# Mutating a minibinder against a MerR family transcriptional regulator

The target was a MerR family transcriptional regulator from the Terrabacteria group.

Target sequence: MLSREVAIRISELSRTSGASVATIKYYLREDLLPPGGTTARNQAVYSQRHVHRLRLIRVLREVGGLGIDAIREVAGALDNPRLSRHELLGVAHRAVSSPAGHAPEREVAEVDALLRDLEWVISTTAPDRGELARALASLRALGRDVDARTFLPYARAVEPLAAFEVASVSAGASDEAALEATVVGTVVYGAALAALRRLAQEHQSALASGPAG

Starting binder: MKKLSPEYRRLLREAERELKKGSSKRKLYRIRFRGALYAPKQGIPAAEYFRFAAYLEKLLRRYRR

All structures here were modelled, so every effect on binding is a prediction rather than a measurement.

## The middle of binder helix 2

Trial 1 was R32M, which was predicted to be detrimental to binding. The binder's Arg32 had lain against the target's Glu159 and Pro160, forming a salt bridge with Glu159. Methionine offered a similar reach without the charge, and the model found no reliable placement for the variant. The lost bridge probably mattered, especially with the binder's own Glu57 also near Glu159.

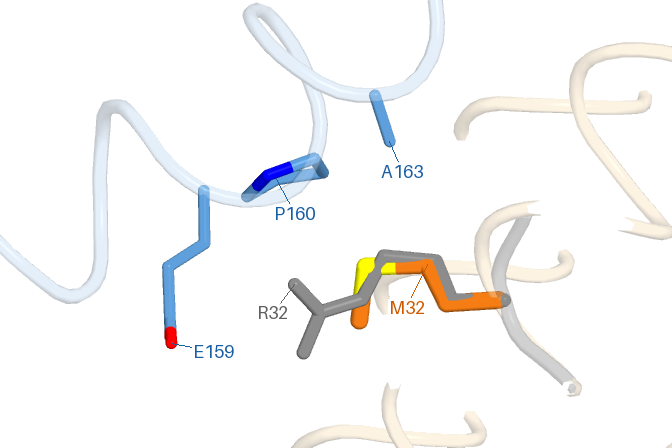
R32M overlaid on the incumbent's pose near Glu159, Pro160 and Ala163, with the old side chain gray, the new one orange and the target's residues blue. These views use one predicted model apiece and draw its polar contacts as dashes; a bond that most other predictions lack is treated as absent in the text.

With F33G, in trial 2, the computed affinity fell. The binder's Phe33 had covered Ala163, Val166 and Ala167, a patch of small nonpolar side chains on a target helix. The glycine variant could not be docked convincingly, plausibly because it left that patch bare and made its own helix more flexible.

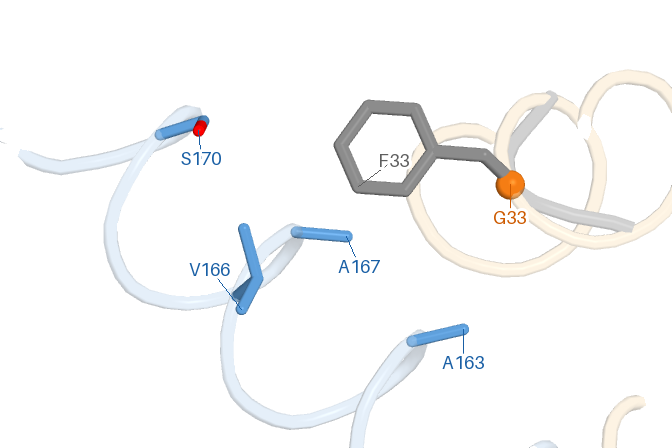
F33G overlaid on the incumbent's pose beside Ala163, Val166, Ala167 and Ser170.

In the Y29W variant of trial 3, modelled recognition of the target was poorer. The binder's Tyr29 had rested on the target's Glu119 and Trp120 while hydrogen bonding to the Leu118 backbone and to Glu159, linking two stretches far apart in sequence. With tryptophan, the binding mode became uncertain. The larger ring probably could not reproduce the geometry of those bonds.

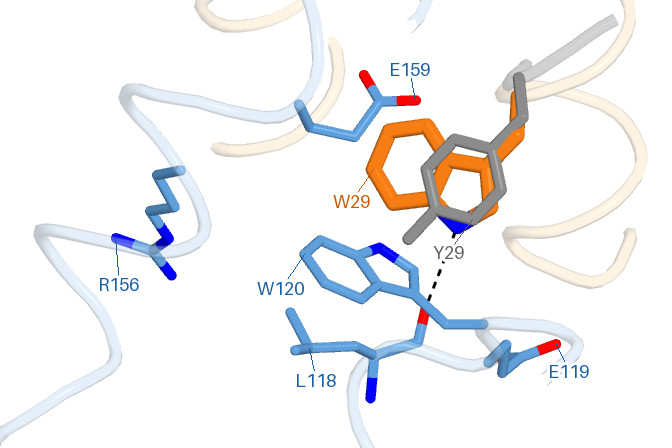
Y29W among the target's Leu118, Glu119, Trp120, Arg156 and Glu159.

Trial 4 combined S24G, F33Y and L60E, giving a weaker predicted hit than the incumbent. The binder's Ser24, in a loop, had only grazed the target's Glu119, and Leu60 on helix 3 had only grazed Arg156. No dependable complex emerged. Bringing a hydroxyl to the nonpolar patch under Phe33 might have been costly, but the three mutations could not be judged separately.

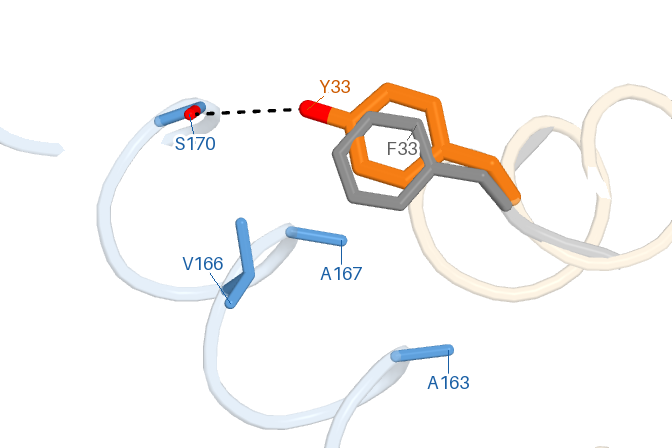
F33Y facing the target's Ala163, Val166, Ala167 and Ser170.

Once Y29R, R32F and F33L were in the sequence, in trial 5, the expected affinity was lower. Together they removed the tyrosine hydroxyl, the salt bridge to the target's Glu159 and the ring over Val166 and Ala167. Arginine at 29 could in principle have paired with Glu159, but the model gave no trustworthy arrangement in which to check, and no single mutation could be blamed.

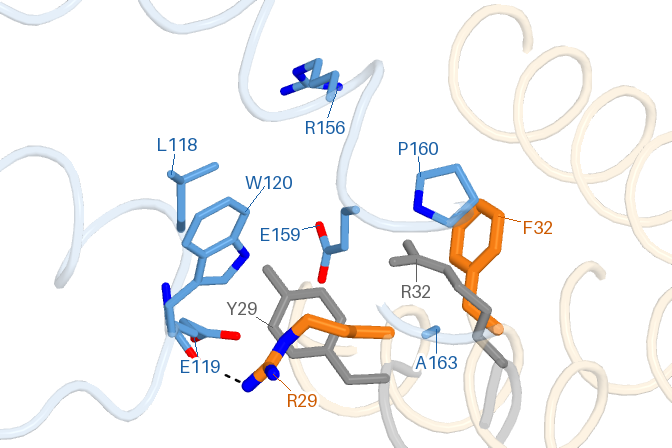
Y29R and R32F with the target's Leu118, Trp120, Glu159, Pro160 and neighboring residues.

## Around the target's Glu119–Val121 loop

The Y29F variant of trial 6 seemed, in the model, to bind less strongly than the incumbent. Phenylalanine kept the ring and dropped only the hydroxyl, yet that was enough to leave the docking in doubt. This suggested that the bonds from the binder's Tyr29 to the target's Leu118 and Glu159 mattered beyond the ring's packing.

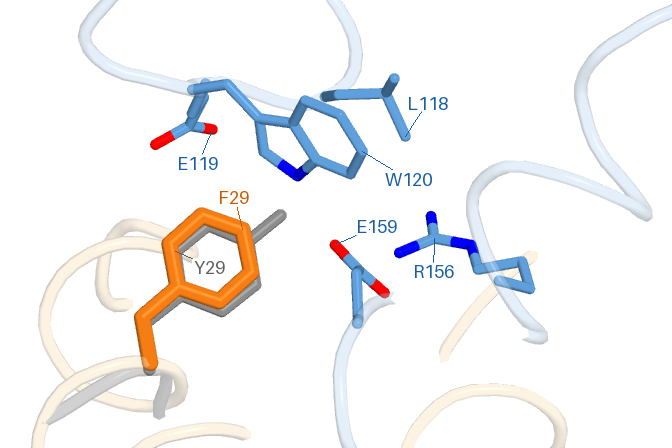
Y29F near the target's Leu118, Glu119, Trp120, Arg156 and Glu159.

Trial 7 tested Y29I, which was predicted to harm binding. Isoleucine has neither a hydroxyl nor the reach of tyrosine, and its branched side chain is less comfortable in a helix than leucine's. The variant had no well-defined position on the target, consistent with a need for both a ring and a polar tip here.

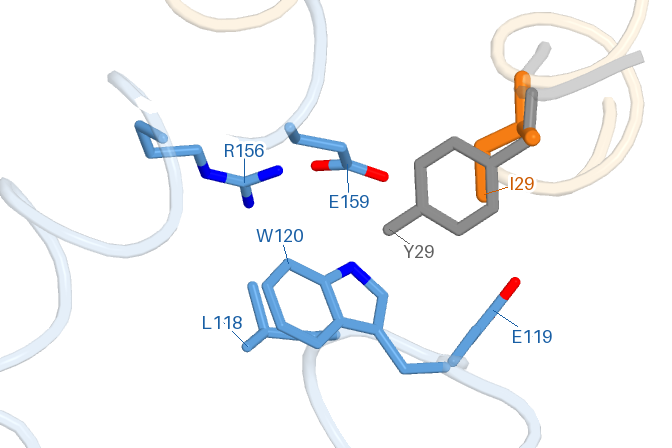
Y29I alongside the target's Leu118, Glu119, Trp120, Arg156 and Glu159.

With K25P, in trial 8, predicted affinity dropped. The binder's Lys25 had hydrogen bonded to the backbone of the target's Asp117, leaned on Glu119 and bonded to it through its own backbone. Proline removed the positive charge near the target's Arg156, but it also lacks a backbone NH and a long side chain. Those losses may explain why no credible complex was found.

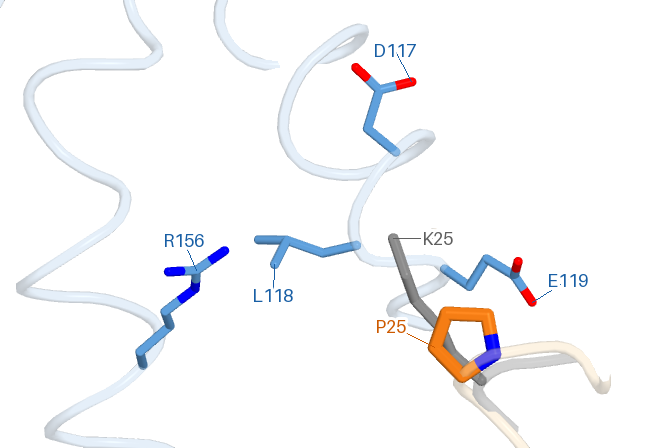
K25P next to the target's Asp117, Leu118, Glu119 and Arg156.

Trial 9 brought together R26V, Y29S and F33W, and modelled recognition was poorer. The binder's Arg26 had lain against the target's Val121, which a short valine might not reach. Serine kept a hydroxyl at 29, though much closer to the backbone, and tryptophan added bulk at 33. The placement was unreliable, and the contribution of each mutation remained unknown.

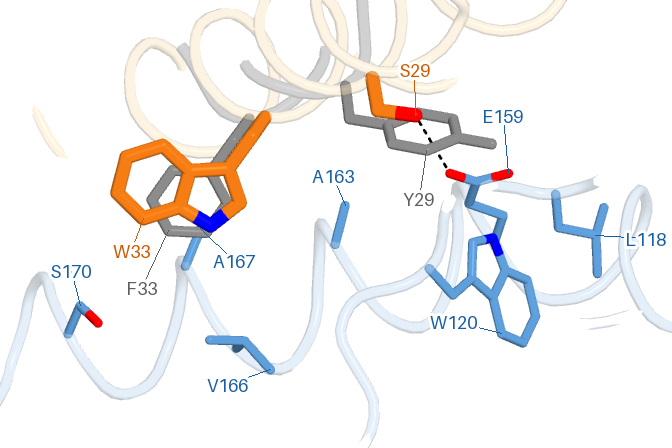
F33W and Y29S with the target's Leu118, Trp120, Glu159, Ala163, Val166 and Ala167 among the residues drawn.

## Along the target helix from Arg156 to Ala171

The binder with Y49H, in trial 10, was a weaker computed hit than the incumbent. Tyr49 on binder helix 3 had touched the target's Pro160 and Phe164 and hydrogen bonded to the Pro160 backbone. The histidine variant did not settle convincingly on the target. Its shorter, more polar ring probably could not supply both the packing and the bond.

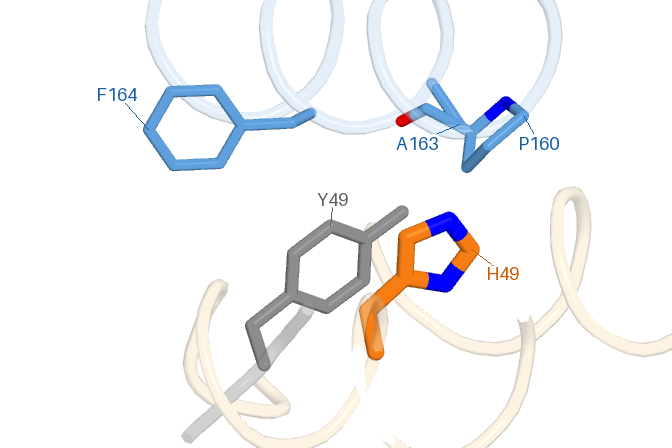
Y49H beside the target's Pro160, Ala163 and Phe164.

Once R32M, E57Y and L60E went in together, in trial 11, predicted affinity was higher, and this variant became the incumbent. The binder's Met32 gave up the salt bridge to the target's Glu159 and lay on Pro160 and Ala163. Tyr57 replaced a glutamate that had sat unfavorably near Glu159, hydrogen bonding to that residue and packing against it, Arg156 and Pro160. Glu60 turned a glancing contact with Arg156 into a salt bridge. The binder's Tyr29 also gained a hydrogen bond to Trp120 and packing on Glu159.

R32M had fared worse alone, and L60E had been part of a losing combination, so context seemed to matter. One reading is that the arginine became dispensable once Glu159 faced a hydrogen bond donor at 57 instead of another acid. The trial did not isolate any of the three mutations, however.

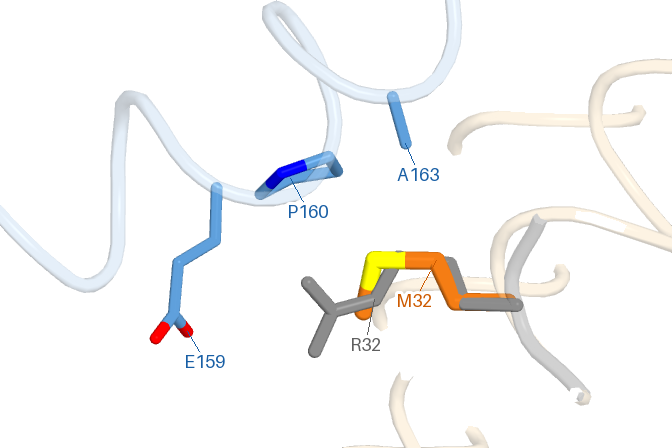
R32M against the target's Glu159, Pro160 and Ala163.

In trial 12, the P40H variant appeared to bind far more strongly than the incumbent in the model, and it took over. The binder's Pro40, in helix 2, had made no consistent contact. Histidine reached the target's Phe164, Ala167 and Ser168 and hydrogen bonded to the Phe164 backbone. The binder's Leu37 extended its contacts to Ser170 and Ala171, while Phe33 lost touch with Ala163. The gain probably came from engaging more of the target helix, perhaps helped by removing a proline from the binder's own helix.

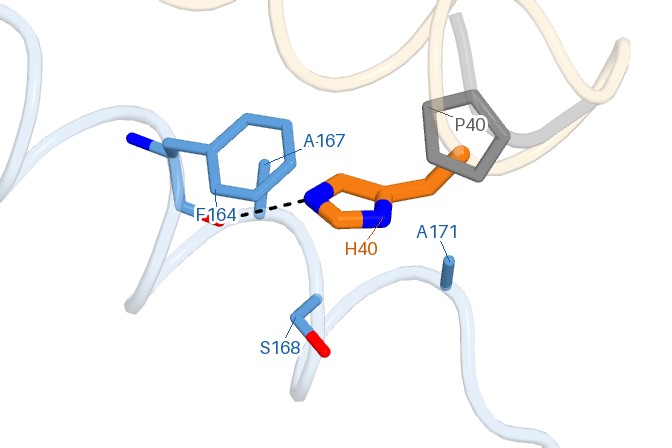
P40H with the target's Phe164, Ala167, Ser168 and Ala171.

## Binder positions 29, 50 and 25

Trial 13 put Y29I into the new incumbent, where it was predicted to be detrimental. This time the modelled complex held together, which showed what was lost. The binder's Tyr29 had packed against and hydrogen bonded to the target's Leu118, Trp120 and Glu159, whereas isoleucine merely touched Glu159. The binder's Lys25 also lost its packing on Leu118. A new backbone hydrogen bond from the binder's Arg26 to Glu119 evidently did not make up the difference.

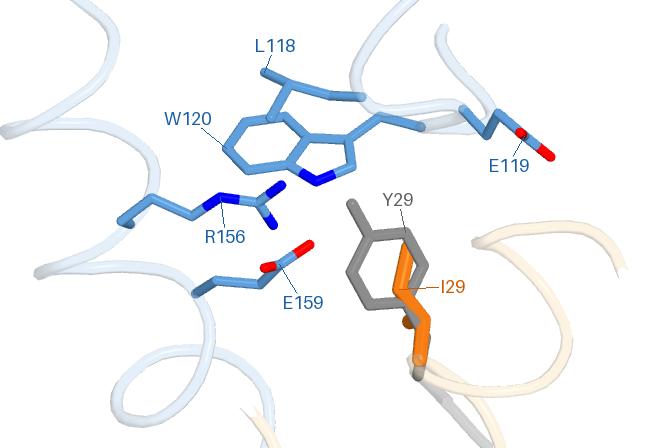
Y29I in the updated binder, near the target's Leu118, Glu119, Trp120, Arg156 and Glu159.

With F50N, in trial 14, the computed affinity fell sharply. Phe50 on binder helix 3 had nestled against the target's Pro160, Leu161 and Phe164, a thoroughly hydrophobic surface. Asparagine is small and polar, so it would cover less of that surface and find few partners for its amide. The model could no longer place the binder reliably, suggesting that Phe50 was a major anchor.

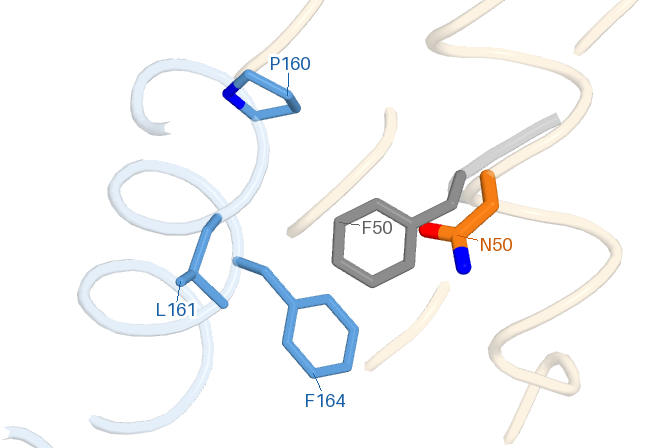
F50N overlaid on the incumbent's pose at Pro160, Leu161 and Phe164.

In the K25R variant of trial 15, predicted recognition was better, making it the incumbent. The binder's Arg25 kept the lysine's packing on the target's Leu118 and Glu119. However, it lacked the hydrogen bonds to the Asp117 backbone and to Glu119, and its charge lay near the like-charged Arg156. These contacts did not explain the improvement.

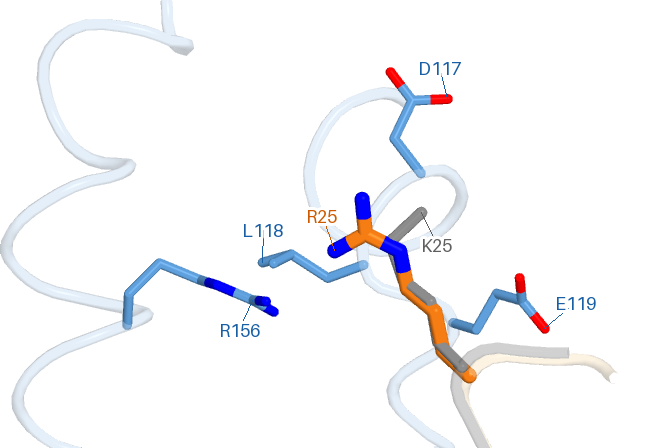
K25R near the target's Asp117, Leu118, Glu119 and Arg156.

## The interface as a whole

The best design carried K25R, R32M, P40H, E57Y and L60E. It was predicted to bind far better than the starting binder, with a confidently modelled interface.

Final binder: MKKLSPEYRRLLREAERELKKGSSRRKLYRIMFRGALYAHKQGIPAAEYFRFAAYLYKLERRYRR

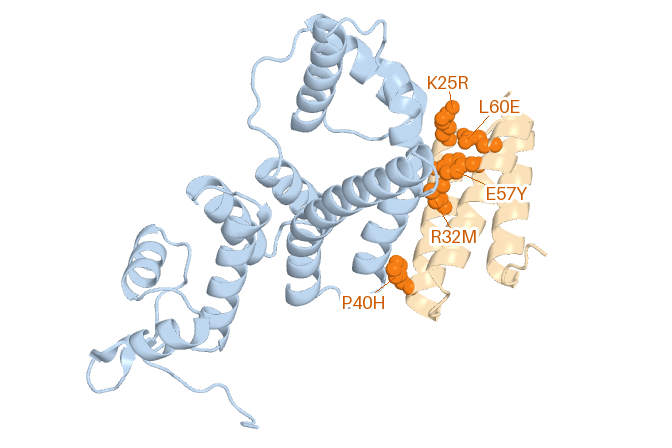
The final complex, with the target pale blue, the binder pale orange and the side chains that differ from the start as orange spheres.

The predictions favored a binder that covered the target helix from Arg156 to Ala171 and tied it to the region around Leu118 and Trp120. Tyrosine at binder position 29 made that link, and every substitution tried there fared worse. The nonpolar face of the helix suited rings: Phe50 on Pro160, Leu161 and Phe164, and Phe33 on Val166 and Ala167. Tyr49 and His40 combined ring packing with hydrogen bonds to the target's backbone, and adding His40 gave the largest predicted gain.

At the charged end, the models favored Tyr57 by the target's Glu159, Glu60 opposite Arg156 and Met32 over Pro160 and Ala163, though only as a set. Position 25 favored a long basic side chain, with arginine ahead of lysine. The changes to avoid, on these predictions, were losing the hydroxyl at 29, shrinking the rings at 33, 49 or 50, placing proline at 25 or 40, and removing Arg32 while Glu57 still faced the target's Glu159.